Substitutions in a minibinder against a Leucobacter komagatae tail terminator

The target was the tail terminator from Leucobacter komagatae, or possibly one domain of it.

Target sequence: MSIRAQLGADLEAALPERKFRVVPHLGAVDRLAKPLVQLEQGTVSPSPGASGLRNVGVRVHVVTHLDGITEAAEDAVDALVLEVLDALESLRYLIVGTATKEVWGDTHLSYVIETDTLTRKVQP

Starting binder sequence: MSPEETLRYLEATFENALEALETFREAKKAGKSSPEIQEAYKEFLEAYKVYRQGWKDFEEANS

This is the structural model for those sequences.
Amino acid sequence: MSIRAQLGADLEAALPERKFRVVPHLGAVDRLAKPLVQLEQGTVSPSPGASGLRNVGVRVHVVTHLDGITEAAEDAVDALVLEVLDALESLRYLIVGTATKEVWGDTHLSYVIETDTLTRKVQP
Amino acid sequence: MSPEETLRYLEATFENALEALETFREAKKAGKSSPEIQEAYKEFLEAYKVYRQGWKDFEEANS
């Protein structure tokens, strides 16, 4: 299971039940029935020697379900980001970095949260 | 540094950053003062920079 898939499952389990749609990949953002969390592969470090040790970055996108760039959408995305940050911070295997506000096209407010995980996979 | 020493260093600095992040999280949950929470976050940022610098040093040495 990829780091994105594992993080997606853990994040969905840590978030309030059925409140967020969690997708372990980027995709087009259409009309949303509920808040969306998308996981984007960030940087993957080289491995020291044959160790298999890598830093794996994952960018966590939190997208509001509200249309438009309005005060309500801003307040909603701010609150949603705090919930996602709390859930991410409960996971003991990753570093949770900064959350940065973004605009997805002209229609959805979002945040991107940087995370880092140190992984080691045994090579045959 | 040998690959084994590099591996141990990166693991140690990652764990230090995680521990500092947990201290920050616990300070928020305990309702500590704003300066106390900010100091914990500053300590986390410093530990995180050390971890990232370790990766930069490794990548530079092996480019």

All structures and binding outcomes described here were computed, and none was measured.

The Arg52Gln mutant was predicted to bind the target far worse than the starting design, which served as the template. Arg52, on the binder's second helix, had formed a salt bridge with Asp116 on a target strand. Glutamine is shorter and uncharged, and the mutant could not be placed reliably on the target. The charge pair therefore seemed important, and Arg52 was kept.

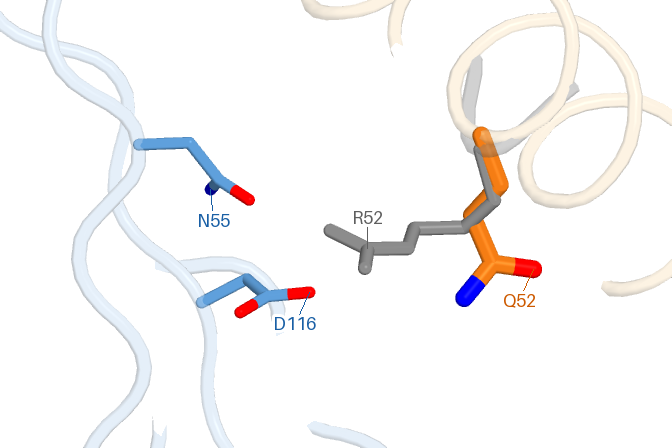
Arg52Gln near target Asn55 and Asp116, with the old side chain in gray, the new one in orange and the target's residues in blue. Dashes in these pictures mark polar contacts in a single prediction; the discussion ignores those that don't recur across predictions.

Leu21Phe + Tyr51Leu was predicted to impair binding, and the docking became uncertain. In the template, Leu21 on the first helix had rested against target Ile95 and Val96, while Tyr51 on the second had lain against target Asn55 and hydrogen-bonded to it. Leucine cannot make that bond, and phenylalanine may have been too bulky at 21, but the two effects could not be separated. Neither substitution was kept.

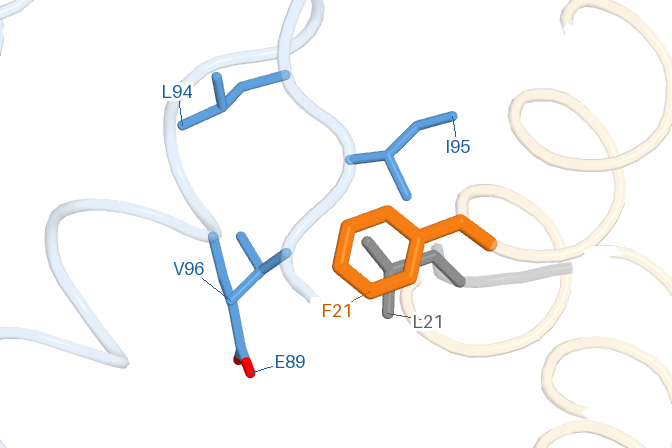
Leu21Phe beside target Glu89, Leu94, Ile95 and Val96.

Pro3Leu was compared with the template, and its predicted binding was judged better. Near the start of the first helix, Pro3 had only grazed Pro48 and Gly49 in a target loop. Leucine settled against both, and binder Leu7 also reached Pro48, although contacts from Leu7 to target Arg120 and from binder Trp55 to target Leu53 were lost. The longer hydrophobic side chain likely covered the loop more fully. This mutant became the template.

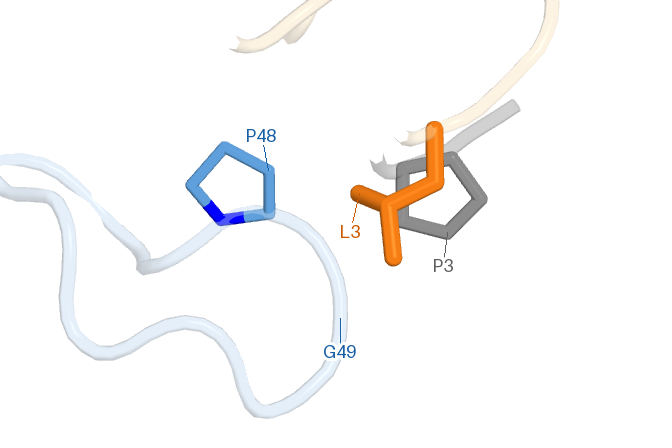
Pro3Leu beside target Pro48 and Gly49.

With Phe44Trp, the target was expected to be held far more weakly. Phe44, on the second helix, had leaned on target Ile95, whereas tryptophan met Val96 instead. The larger ring may have been unable to sit against Ile95 in the same way, and the new contact apparently did not compensate. Phe44 stayed.

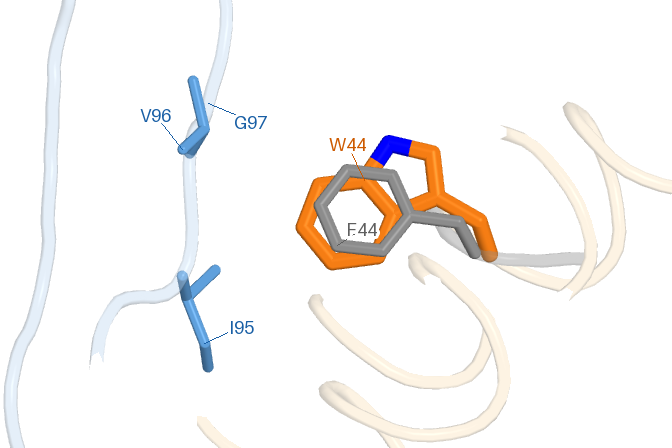
Phe44Trp beside target Ile95, Val96 and Gly97.

For Leu3Lys + Glu59Pro, the computed verdict was a large loss, with no trustworthy binding arrangement. Both binder positions had touched the same target loop, Leu3 at Pro48 and Gly49, and Glu59 at Pro46. Lysine put a charge where a hydrophobic side chain had helped, and proline could have distorted the end of the second helix. Either might have been responsible, and both were dropped.

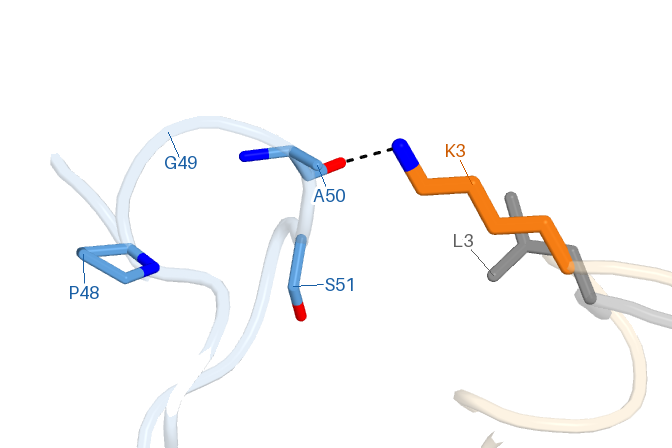
Leu3Lys beside target Pro48, Gly49, Ala50 and Ser51.

Against the target, the Glu11Met + Phe14Asn mutant was predicted to perform better than the template. Both positions lie on the first helix. Glu11 had touched target Leu53 and Leu118 and formed a salt bridge with Arg120; methionine gave up the bridge but stayed against the leucines. Phe14 had contacted target Ile95, Thr117 and Leu118, of which asparagine retained only Leu118. Binder Trp55 also regained target Leu53.

Methionine plausibly suited the leucine surface better than a carboxylate did, and a smaller residue at 14 may have eased crowding. The contacts alone did not explain the gain, and neither substitution was tested singly. Both were carried into the new template.

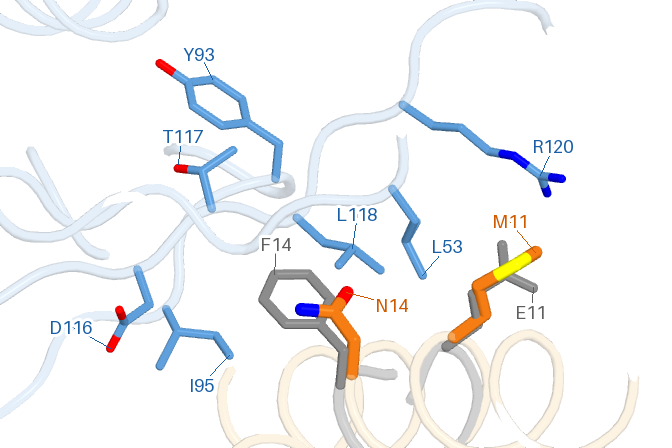
Glu11Met + Phe14Asn among target Leu53, Tyr93, Ile95, Asp116, Thr117, Leu118 and Arg120.

The Leu18Ile mutant was predicted to bind far worse than the template. Leu18, midway along the first helix, had nestled against target Tyr93, Leu94 and Ile95, where a loop runs into a strand. Isoleucine only brushed Arg92, Tyr93 and Ile95, and binder Arg25 lost touch with target Ser90. The two side chains are the same size, but isoleucine branches closer to the backbone, so shape seemed to matter here as well as hydrophobicity. Leu18 was retained.

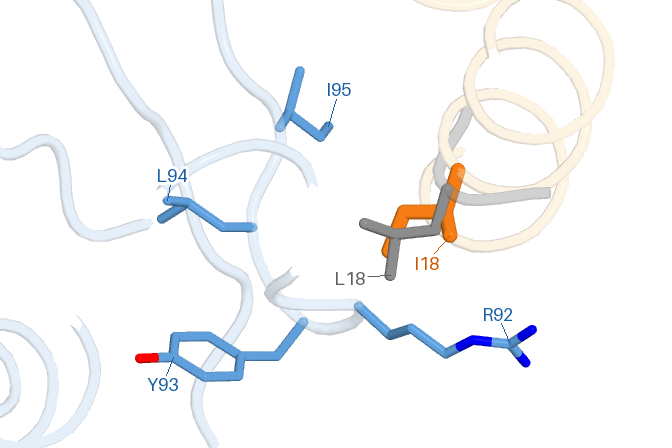
Leu18Ile beside target Arg92, Tyr93, Leu94 and Ile95.

Leu18Asp was expected to impair binding severely, and no dependable complex emerged. Aspartate branches at the same atom as leucine but is charged, and burying it against target Tyr93, Leu94 and Ile95 would likely be costly. Together with the isoleucine result, this suggested that the site needed both leucine's shape and its nonpolar character. The template was unchanged.

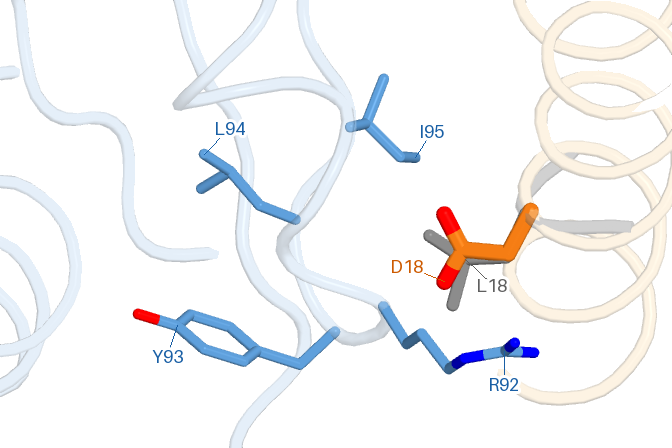
Leu18Asp laid onto the earlier design's pose, beside target Arg92, Tyr93, Leu94 and Ile95.

Phe24Leu + Arg25Lys was set against the template, and its modelled binding was judged worse. These first-helix residues faced a target helix. Phe24 had made glancing contact with Glu89, and leucine made no consistent contact with the target. Arg25 had lain against Glu89 and Ser90; lysine stayed on Glu89 and hydrogen-bonded to its backbone, but left Ser90. Keeping the positive charge and adding a bond did not rescue the pair, perhaps because the smaller side chains covered less of the helix. Both were set aside.

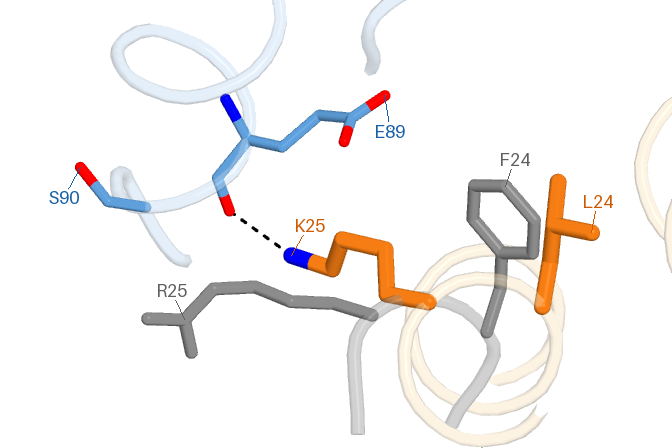
Phe24Leu + Arg25Lys beside target Glu89 and Ser90.

Had Trp55Leu been adopted, the predicted hold on the target would have been far weaker. Binder Trp55, on the second helix, had spread across target Ser45 and Pro48 in the loop and Leu53, Arg54, Asn55 and Leu118 on the strands. With leucine, the binder's position was no longer well defined. A small aliphatic side chain presumably could not span the surface covered by the broad indole ring, and Trp55 remained.

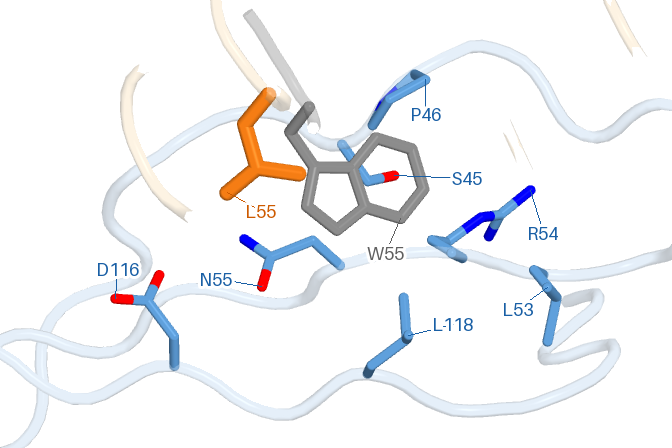
Trp55Leu among target Ser45, Pro46, Leu53, Arg54, Asn55, Asp116 and Leu118.

Arg25Ile + Phe44Tyr came out as a large predicted loss. Isoleucine at 25 still touched target Glu89, but lost Ser90 and offered no positive charge to the acidic helix. Tyrosine at 44 kept target Ile95 and added a hydrogen bond to the backbone of Val96, while binder Leu21 lost its contact with Val96. The hydroxyl may have displaced that neighbour, though the blame could not be assigned to either substitution. The template stayed as it was.

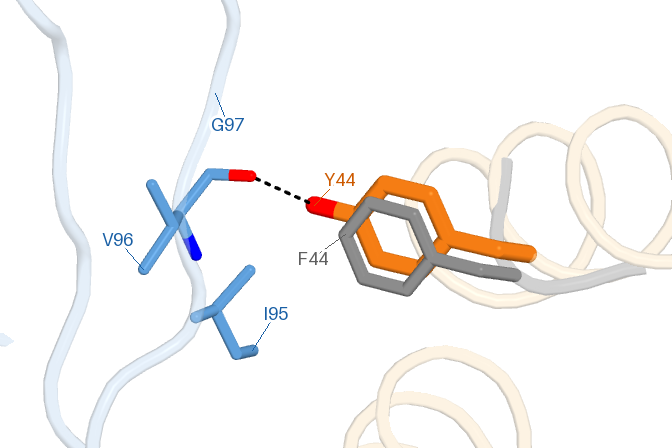
Phe44Tyr beside target Ile95, Val96 and Gly97.

The Tyr48Phe mutant was predicted to perform far worse than the template. Binder Tyr48, on the second helix, had rested on target Ile95 and hydrogen-bonded to Asp116. Phenylalanine touched both but could not make the bond, and binder Arg25 slipped off target Ser90. Since only a hydroxyl had been removed, that bond seemed the likeliest cause, with Asp116 left facing a nonpolar ring. Tyr48 was kept.

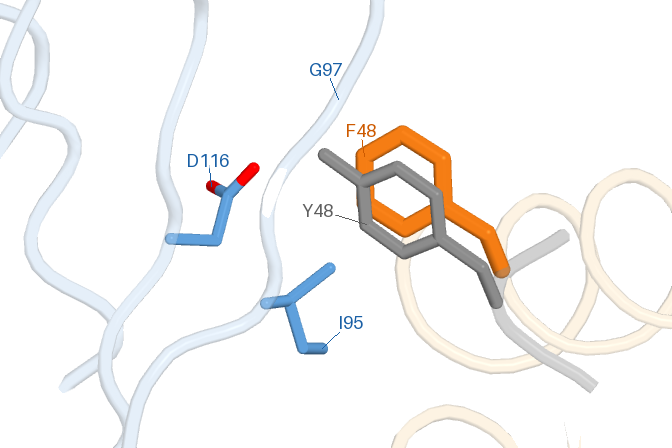
Tyr48Phe beside target Ile95, Gly97 and Asp116.

The Arg25Glu mutant was computed to bind far worse and could not be docked with any certainty. Arg25 had lain against target Glu89 and Ser90, so the substitution put a negative charge beside another, and repulsion was a reasonable explanation. The earlier lysine and isoleucine mutants were consistent with a preference for arginine, although each had carried a second change. Arg25 stayed.

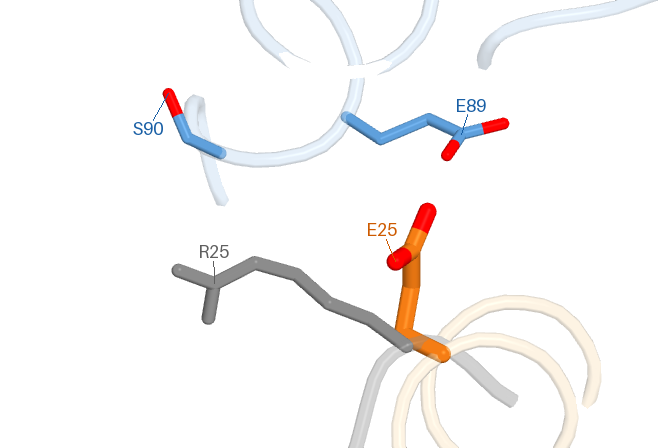
Arg25Glu beside target Glu89 and Ser90.

Leu21Gln was predicted to improve binding. Leucine had made only nonpolar contacts with target Ile95 and Val96. Glutamine gave up Ile95, stayed against Val96 and hydrogen-bonded to the backbone of Leu94 and Val96. Its amide can both donate and accept hydrogen bonds, so it likely satisfied exposed backbone groups at the edge of the strand, which neither leucine nor the phenylalanine tried earlier could do. This mutant became the template.

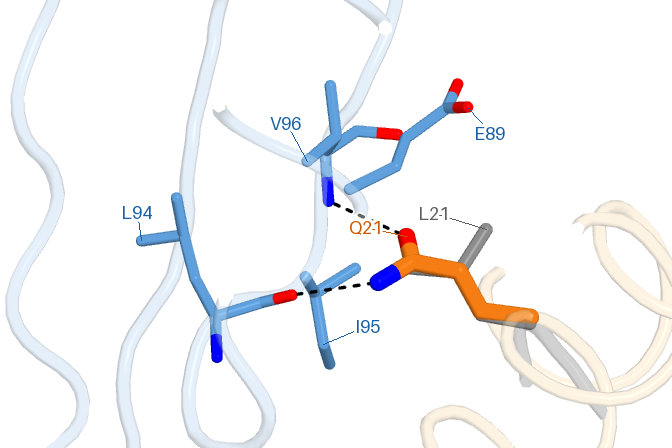
Leu21Gln beside target Glu89, Leu94, Ile95 and Val96.

Leu7Val was compared with the template, and its predicted binding was judged about equivalent. Leu7, early in the first helix, had contacted target Pro48, Ser51 and Leu53. Valine kept Pro48 and Leu53 and lost Ser51, while binder Leu3 picked up target Gly49. The smaller side chain apparently preserved the hydrophobic contacts that mattered. With no clear gain, Leu7 was left in place.

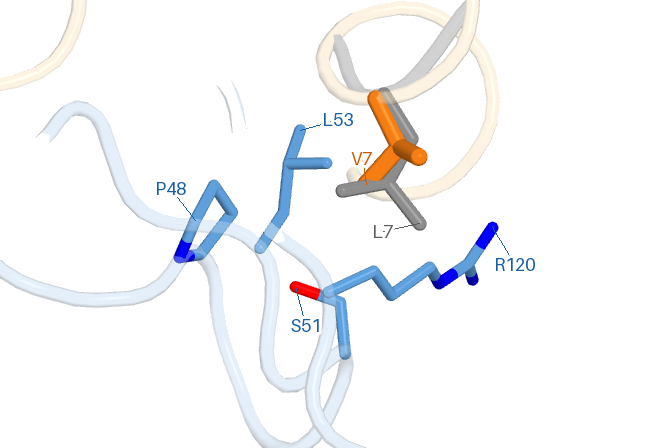
Leu7Val among target Pro48, Ser51, Leu53 and Arg120.

With Leu10Val, the target was expected to be held much more weakly. Leu10, a helical turn further along, had rested on target Leu53, whereas valine contacted Leu118. Binder Leu3, Thr6 and Leu7 all lost target Pro48. This suggested that shortening the side chain had shifted the start of the first helix away from the loop. Leu10 was retained.

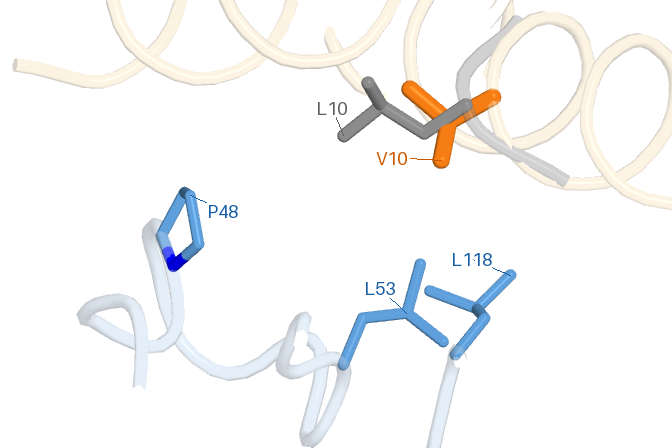
Leu10Val among target Pro48, Leu53 and Leu118.

For Glu22Gln + Trp55Lys, the modelled verdict was a large loss. On the first helix, glutamine at 22 kept the contact that glutamate had made with target Arg92 and added a hydrogen bond to the backbone of Glu89. Lysine at 55 hydrogen-bonded to target Asn55 and formed a salt bridge with Asp116, but abandoned the rest of tryptophan's footprint. Elsewhere, binder Arg25 and Lys29 gained salt bridges with target Asp86 and Leu10 reached target Leu118, while Leu3, Thr6 and Leu7 came away from target Pro48.

The new polar contacts apparently did not replace the lost packing. Given the Trp55Leu result, removal of the tryptophan was the likelier cause, though an effect of Glu22Gln could not be excluded. Neither was adopted.

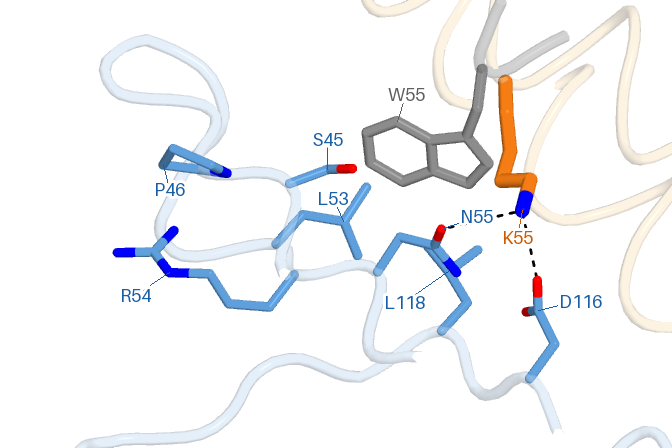
Trp55Lys among target Ser45, Pro46, Leu53, Arg54, Asn55, Asp116 and Leu118.

The best design overall carried Pro3Leu + Glu11Met + Phe14Asn + Leu21Gln. It was predicted to bind far better than the starting design, and its interface was modelled with confidence.

Final binder sequence: MSLEETLRYLMATNENALEAQETFREAKKAGKSSPEIQEAYKEFLEAYKVYRQGWKDFEEANS

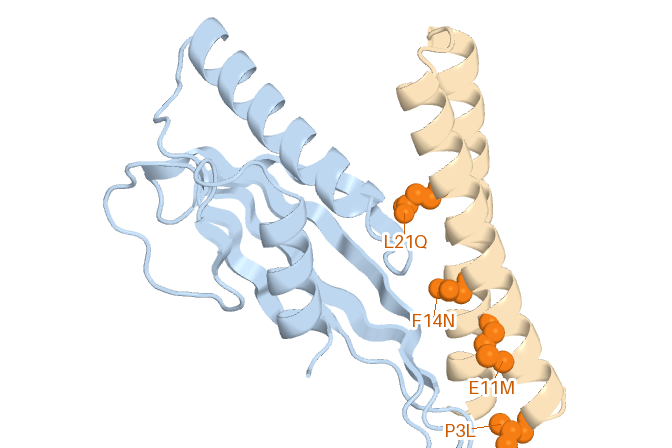
The whole final complex, with the target in pale blue, the binder in pale orange and the side chains that differ from the start as orange spheres.

The predictions favored hydrophobic cover over the target's Pro48 loop and the nearby Leu53 and Leu118. On the binder, that meant a broad tryptophan at 55, leucine at 3 and 10, and leucine or valine at 7. Methionine at 11 and asparagine at 14 were favored as a pair. Around target Ile95, the preference was for leucine at 18 and phenylalanine at 44.

Polar groups were favored where they had well-placed partners: binder Gln21 at the backbone of target Leu94 and Val96, Tyr48 and Arg52 at target Asp116, and Arg25 beside target Glu89. Binder Tyr51 also kept its hydrogen bond to target Asn55, although it was never changed alone.

The predictions argued against shrinking binder residues 10 or 55, putting isoleucine or aspartate at 18, enlarging 44 to tryptophan, placing an acid at 25, or removing either partner of target Asp116. Extra hydrogen bonds and salt bridges did not rescue mutants that had given up close packing elsewhere.